# Shaping a minibinder to a PIN domain

The target was a PIN domain from Thermoanaerobacter: MKKIYLDTSVISFLEAHDAPDKMEITRKWWNKGRLYSQIYISELTLREIQNCPEPKRSKLLKELSSINFGYIKINKAIKSLAEHYVSQNIIPVKYKDDALHIAIATLSNCDIILSWNFKHMVKLKTIREVNNINRQLGYKTINIMAPSELIEKEGSD

The starting binder had 77 residues: QLEELWKKFNKVLDKDDDEEFDKYFKKFKKWMKEEGFDPETTKLFLKVAKLYQKWKKKNPKFFSENYFDDYLKKKKQ

This is the structural model for those sequences.
């Protein structure tokens, strides 16, 4: 069974009424495809949701409360790996939380990071360079993809 | 208030013994209600604490890992 780490954007887009096409795709995966995977979120996920304004924050908390997931606490190793990705110019220091999401998923041995973040995460250069570092350090390679890509791969409805 | 929430939450998560976990979990639950956190926030944090306890028992290897941080310190010397 695949271990899937959720970037906060995937959860947020369950209620993205200003982006109805992405919202619909996200809800499709959430209601069907999600059931065939082990879902992981992290301390960073919760912190980012807590910064979301009402009424959206309460809706997202309710969605999370309705499912089962693994919870990843951030430790020193996770922080150090994220800083390493930033120091290698893979992700700008201004967006170090994106690097933190990748480090969390990598050190938790997740197979996939699911994200709508095309700017810094769902990006071929990012994926290639992160995996070069992961291989050098003896960590498992990570796949980073959008929900639309995952649905196509699985032949979903 | 949020800083105190995270401090108390992480204190519950750090308890490895089931009896100590249950003791701190009950204190945390009571504290959240007394502080007036909304029901959705309270429900989620309590759920996460229970899920984390179960996951930690099944994945002890993950929780003992300081390898990368020690590795980087060694390389800087």
């Amino acid at each position: 069974m695949k271990k899937i780490y959720l970037d906060t954007s995937v959860i947020s887009f369950l209620e993205a009424h200003d982006a109805p096409d992405k919202m619909e795709i996200t809800r499709k995966w959430w209601n069907k495809g999600r059931l065939y995977s082990q879902i992981y979120i992290s301390e960073l996920t919760l912190r980012e949701i807590q910064n979301c304004p009402e009424p959206k924050r309460s809706k997202l908390l309710k969605e999370l409360s309705s499912i089962n997931f693994g919870y990843i606490k951030i430790n020193k190793a996770i922080k150090s790996l994220a800083e390493h990705y930033v120091s290698q110019n893979i992700i700008p220091v201004k967006y170090k939380d994106d690097a933190l999401h990748i480090a969390i998923a990598t050190l938790s041995n997740c197979d996939i990071i699911l994200s709508w973040n095309f700017k810094h995460m769902v990006k071929l250069k990012t994926i290639r360079e992160v995996n070069n570092i992961n291989r050098q350090l003896g960590y498992k390679t990570i796949n980073i993809m959008a929900p639309s890509e995952l649905i196509e791969k699985e032949g979903s409805d | 208030q949020l800083e105190e929430l995270w401090k108390k939450f992480n204190k519950v998560l750090d308890k490895d013994d089931d009896e100590e976990f249950d003791k701190y979990f009950k204190k945390f639950k009571k504290w959240m209600k007394e502080e007036g956190f909304d029901p959705e926030t309270t429900k989620l944090f309590l759920k996460v604490a229970k899920l984390y306890q179960k996951w930690k028992k099944k994945n002890p290897k993950f929780f003992s890992e300081n390898y990368f941080d020690d590795y980087l310190k060694k390389k800087k010397q």

The site spanned a target helix bearing Glu43, Leu46, Arg47 and Gln50, a second helix running through Leu61 and Ser65, and an extended stretch from Ile67 to Lys73. The binder faced it mainly with helices 1 and 3. All structures and binding outcomes here were computed, and none was measured. Each round changed the best design so far, called the template.

## The loop before helix 3

Round 1 changed binder Asp38 to Ser, at a loop position that only grazed the target's Ser58. Predicted binding rose, and the variant became the template. Ser38 made no lasting contact, but binder Glu40 now reached target Ser58, and binder Phe45 reached target Gln50. The small, uncharged side chain may have let neighboring helix 3 settle against the target.

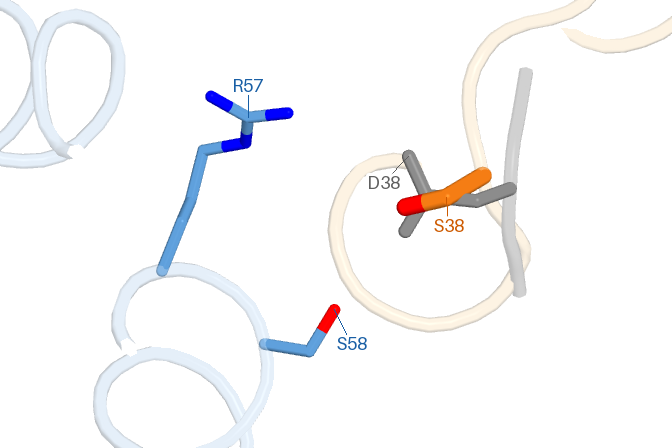
Asp38 to Ser near target Arg57 and Ser58, with the old side chain in gray, the new one in orange and target residues in blue. The close-ups each come from a single predicted structure, whose polar contacts are dashed; the text counts only contacts that most of the models share.

## Around target Tyr71 and Lys73

Round 2 changed Asn10 to Leu in helix 1, where the asparagine had rested against target Lys73. The variant was expected to bind far more weakly than the template and was set aside. It could not be placed on the target with confidence. A purely hydrocarbon side chain may have been a poor neighbor for the charged groups here.

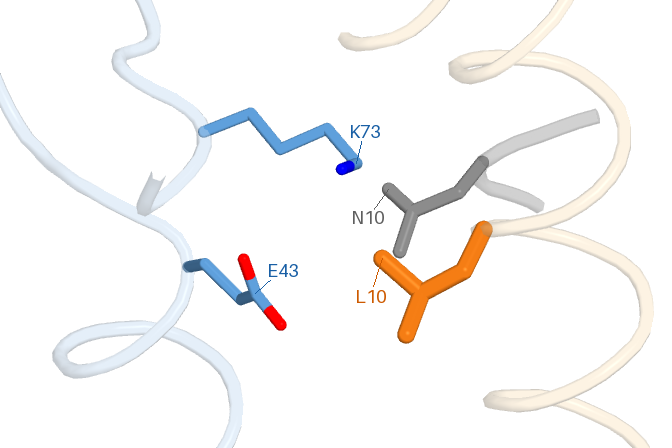
Asn10 to Leu, with target Glu43 and Lys73.

Round 3 changed Tyr52 to Trp in helix 3. The tyrosine had packed against target Tyr71 and Lys73. In the model, the binder held on more loosely, so Tyr52 stayed. Tryptophan kept both partners and added target Ile72, while contacts shifted as far away as the binder's Phe68 and Tyr71. The larger ring may have disturbed the seating of the binder, despite touching more of the target.

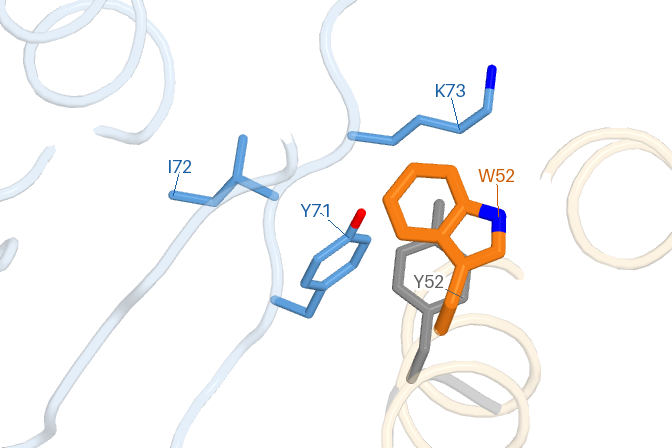
Tyr52 to Trp, with target Tyr71, Ile72 and Lys73.

Round 4 returned to the position beside target Lys73, changing Asn10 to Arg. If tested, this variant would be expected to fall far behind the template, which was kept. Arginine formed a salt bridge with target Glu43 but also brought its positive charge close to Lys73. Together with the leucine result, this suggested that the position suited a small, neutral, polar residue.

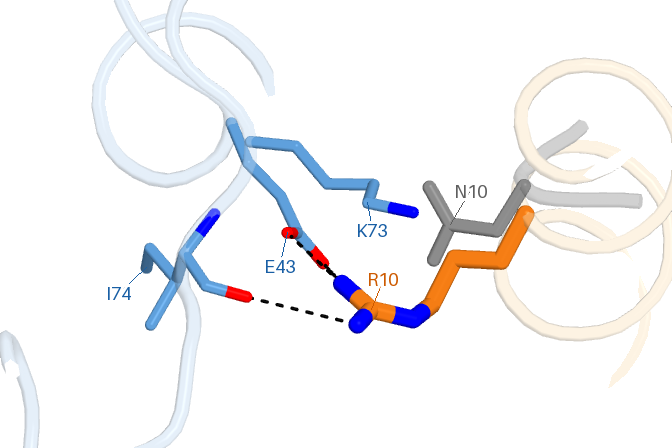
Asn10 to Arg, with target Glu43, Lys73 and Ile74.

## Along helix 3

Round 5 combined Thr41 to Phe with Tyr52 to Glu. The threonine had brushed target Gln50 and Leu61, and the tyrosine had lain against target Tyr71 and Lys73. Computed binding dropped sharply, and neither change was kept. Phe41 packed against target Gln50, Arg57 and Leu61, but binder Glu40 and Phe45 lost contacts nearby. Glu52 touched only target Tyr71 and formed no salt bridge with Lys73. Crowding at 41 or the missing ring at 52 could each have been responsible.

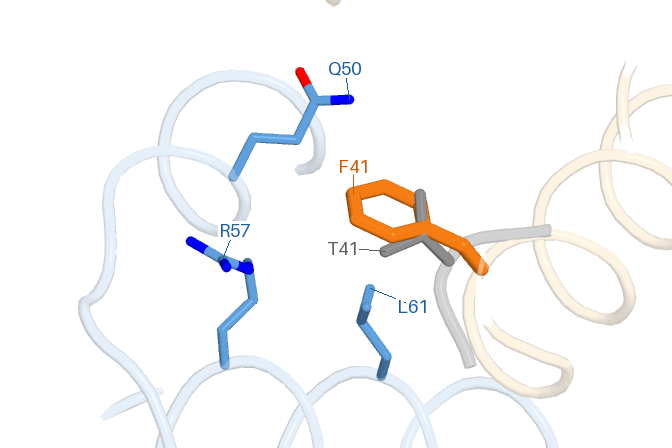
Thr41 to Phe, with target Gln50, Arg57 and Leu61.

## The start of helix 1 and its partners in helix 3

Round 6 changed Trp6 to Phe. The tryptophan had covered target Glu43, Leu46 and Arg47. The variant was predicted to bind more strongly and became the template. Phenylalanine kept all three partners, and binder Leu2 came to rest on target Gln50. The smaller ring probably still covered the leucine and the hydrocarbon stems of the charged residues while letting helix 1 lie closer.

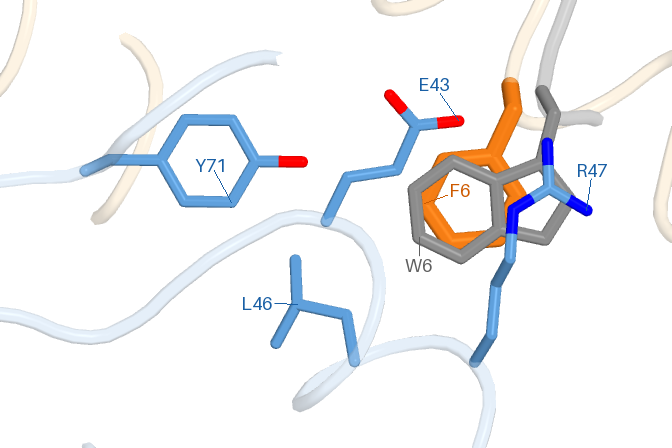
Trp6 to Phe, with target Glu43, Leu46, Arg47 and Tyr71.

Round 7 paired Glu3 to Met with Tyr52 to Arg. In the template, Glu3 formed a salt bridge with target Arg47, and Tyr52 still met target Tyr71 and Lys73. The modelled grip became much looser, and the pair was discarded. Met3 found no stable partner, Arg52 only skimmed the tyrosine's partners, and binder Leu13 lost target Lys73. Both an ion pair and aromatic packing had gone, so the cost could not be assigned to either alone.

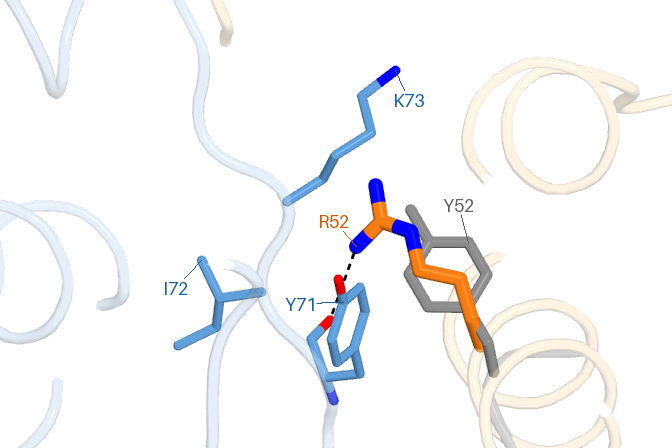
Tyr52 to Arg, with target Tyr71, Ile72 and Lys73.

Round 8 changed Phe6 back to Trp and Leu44 to Val. Phe6 had lain on target Glu43, Leu46 and Arg47, and Leu44 on target Leu61 and Leu64. The prediction put this variant behind the template, which stood. Trp6 touched the same residues, but binder Leu2 lost target Gln50 and the Glu3 salt bridge broke. The shorter Val44 met target Leu61 and Ser65 without reaching Leu64. Round 6 suggested that tryptophan explained at least part of the decline.

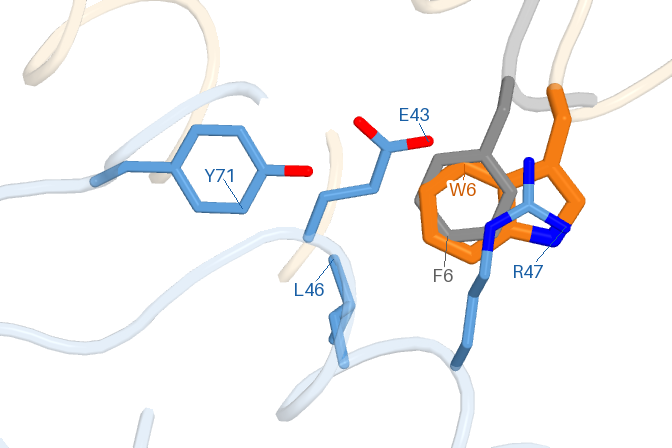
Phe6 to Trp, with target Glu43, Leu46, Arg47 and Tyr71.

## Aromatic contacts from helices 1 and 4

Round 9 combined Phe9 to Arg with Phe62 to His. Phe9 had packed against target Leu46 and Tyr71, and Phe62, in helix 4, against target Ser108. Predicted binding fell steeply, so both phenylalanines stayed. The binder adopted a different pose, with Arg9 hydrogen bonding to the target backbone at Ser65 and Ile67 and His62 making no consistent contact. Replacing two hydrophobic rings with polar groups probably removed support for the original arrangement.

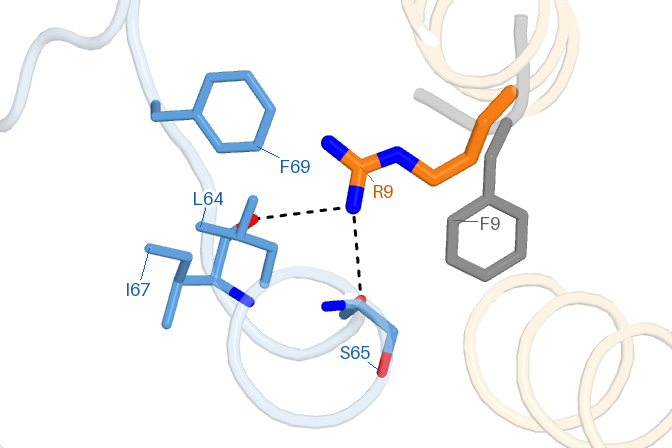
Phe9 to Arg, with the old binder laid onto the new pose and target Leu64, Ser65, Ile67 and Phe69 shown.

Round 10 changed Glu3 to Lys and Phe6 to Ile. Both old residues had touched target Arg47, and the ring had also covered target Glu43 and Leu46. Much weaker binding was expected of the variant, and it was dropped. Lys3 had no steady partner, and Ile6 reached only Glu43. Reversing the charge and shrinking the side chain both plausibly hurt, since together they left Arg47 without either partner.

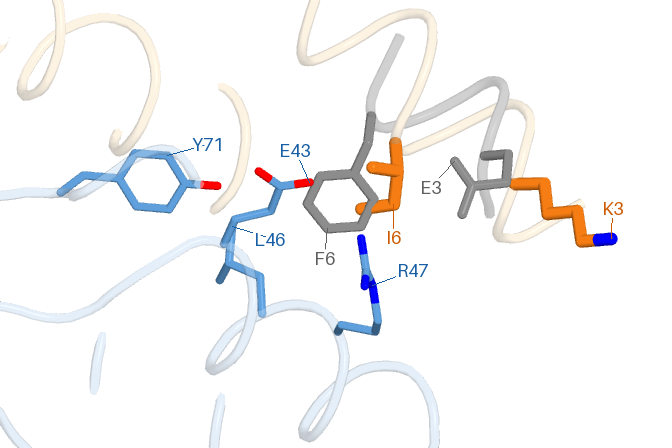
Phe6 to Ile and Glu3 to Lys, with target Glu43, Leu46, Arg47 and Tyr71.

## Around target Phe69 and the edges of the site

Round 11 paired Leu2 to Gln with Val48 to Ile. Leu2 had leaned on target Gln50, and Val48 on target Phe69 and Tyr71. The binder was modelled as holding on less tightly, and the template was retained. Gln2 hydrogen bonded to the backbone of target Arg47. Ile48 added target Leu46 to the valine's partners, but binder Leu51 lost target Phe69. The extra bulk may have pushed that neighbor away, although the glutamine could also have contributed.

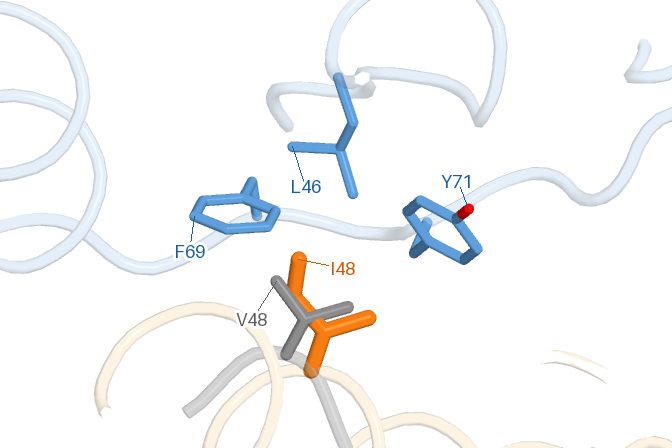
Val48 to Ile, with target Leu46, Phe69 and Tyr71.

Round 12 changed Phe68 to Asp, in a binder loop where the ring had touched target Leu107 and Ser108. In a test, this variant should come out level with the template, according to the prediction, and it was not adopted. Asp68 made no persistent contact, while new hydrogen bonds linked binder Thr41 to target Gln50 and the backbone of binder Asn66 to target Asn75. Either the ring had contributed little or these bonds made up for it.

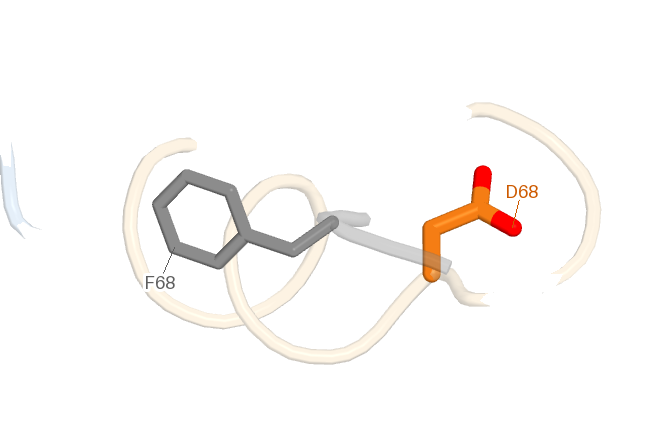
Phe68 to Asp, with the old binder laid onto the new pose and no target residue near enough to draw.

Round 13 combined Val48 to Thr with Leu51 to Met, both in helix 3. The valine had contacted target Phe69 and Tyr71, and the leucine target Asn68 and Phe69. Computed binding rose, and both changes entered the template. The new residues kept the same partners, while binder Leu44 gained target Phe69 and binder Glu40 gained target Lys62. Threonine is close to valine in size and methionine is more flexible than leucine, so the pair may have allowed a snugger fit. Neither was tried alone.

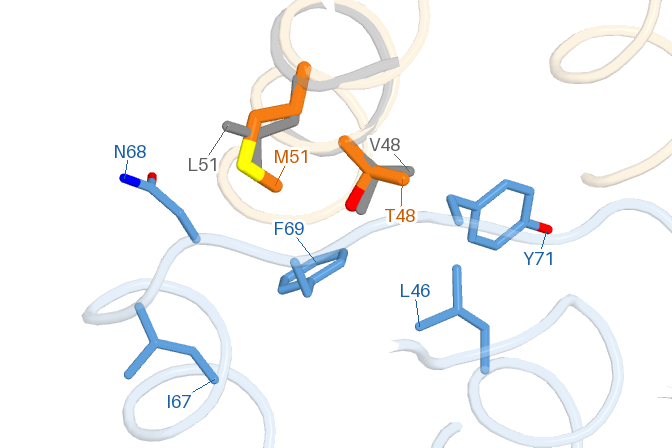
Val48 to Thr and Leu51 to Met, with target Leu46, Ile67, Asn68, Phe69 and Tyr71.

## The surface from target Leu61 to Tyr71

Round 14 changed Leu44 to Ala. The leucine had nestled among target Leu61, Leu64, Ser65 and Phe69. The variant was predicted to bind far more weakly and was rejected. Alanine reached only Ser65, and binder Glu40 lost target Leu61 and Lys62. A methyl group was apparently too small to fill this hydrophobic patch and anchor the beginning of helix 3.

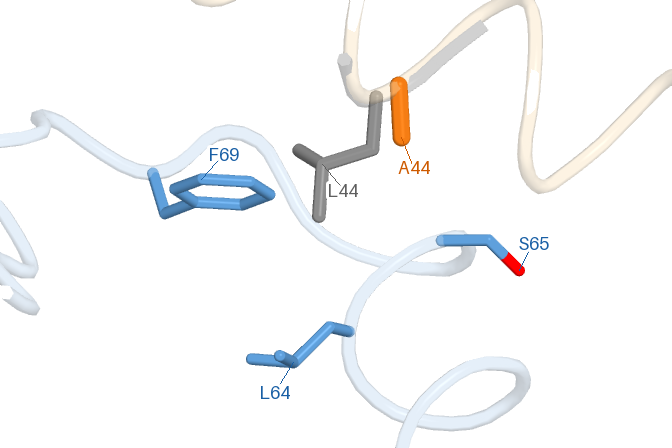
Leu44 to Ala, with the old binder laid onto the new pose and target Leu64, Ser65 and Phe69 shown.

Round 15 paired Phe9 to Leu with Lys47 to Arg. Phe9 had touched target Tyr71, and Lys47 had hydrogen bonded to the target backbone at Ser65 and Ile67. The modelled binder held on about as tightly as the template, which remained in place. Leu9 still packed against Tyr71, and Arg47 kept the bond to Ile67 while exchanging Ser65 for target Asn68. Each replacement seemed to preserve its predecessor's role, although opposing effects could have cancelled.

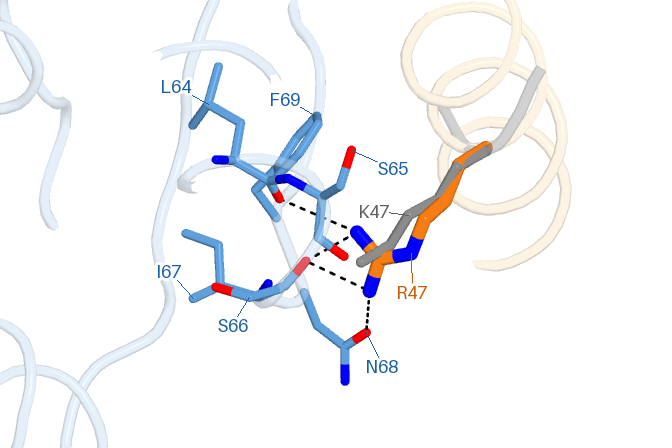
Lys47 to Arg, with target Leu64, Ser65, Ser66, Ile67, Asn68 and Phe69.

Round 16 changed Leu44 to Met and Phe45 to Leu. Leu44 had filled the patch at target Leu61, Leu64, Ser65 and Phe69, and Phe45 had covered target Leu46 and Gln50. If made, the variant would be expected to trail the template, so it was not carried forward. Met44 kept all the leucine's partners, whereas Leu45 only grazed Leu46. The contacts pointed toward the missing ring, but the two changes were not separated.

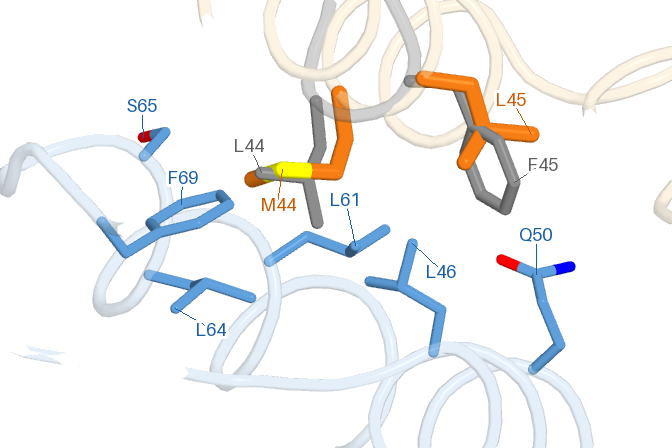
Leu44 to Met and Phe45 to Leu, with target Leu46, Gln50, Leu61, Leu64, Ser65 and Phe69.

Round 17 combined Phe6 to Pro with Lys47 to Glu. Phe6 had packed on target Glu43, Leu46 and Arg47, and Lys47 had bonded to the target backbone at Ser65 and Ile67. Predicted binding dropped a long way, and both changes were discarded. No reliable pose emerged. Proline tends to break helices, and glutamate cannot donate hydrogen bonds to backbone carbonyls as lysine does, so either could have undone the interface.

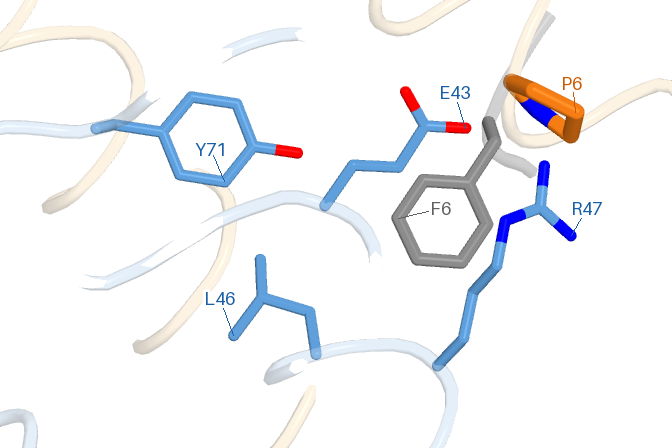
Phe6 to Pro, with the variant laid onto the earlier design's pose and target Glu43, Leu46, Arg47 and Tyr71 shown.

## The whole interface

The best design came from round 13 and carried Trp6 to Phe, Asp38 to Ser, Val48 to Thr and Leu51 to Met. It had a confidently modelled interface and was predicted to bind far better than the starting binder.

Its sequence was: QLEELFKKFNKVLDKDDDEEFDKYFKKFKKWMKEEGFSPETTKLFLKTAKMYQKWKKKNPKFFSENYFDDYLKKKKQ

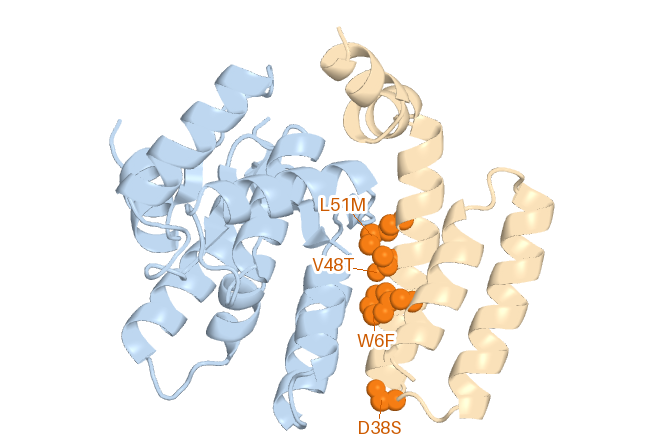
The final complex, with the target in pale blue, the binder in pale orange and side chains that differ from the start as orange spheres.

The predictions favored a close fit by helices 1 and 3. The clearest preferences were for a compact aromatic ring at binder position 6 over target Leu46 and Arg47, a full-sized hydrophobic residue at 44 against target Leu61, Leu64 and Phe69, and tyrosine at 52 beside target Tyr71 and Lys73. They also favored small, neutral, polar residues at 10 and 38, and Thr48 with Met51 over target Phe69.

Paired changes gave less certain support for an acid at binder position 3 facing target Arg47, a hydrophobic residue at 9, a ring at 45 and a basic hydrogen bond donor at 47. The loop position 68 appeared tolerant. The predictions argued against tryptophan at 6 or 52, leucine or arginine at 10, and alanine at 44. Designs that put charges in place of the rings at 9 or 52, or proline in helix 1, also fared badly in the models, though always alongside a second change.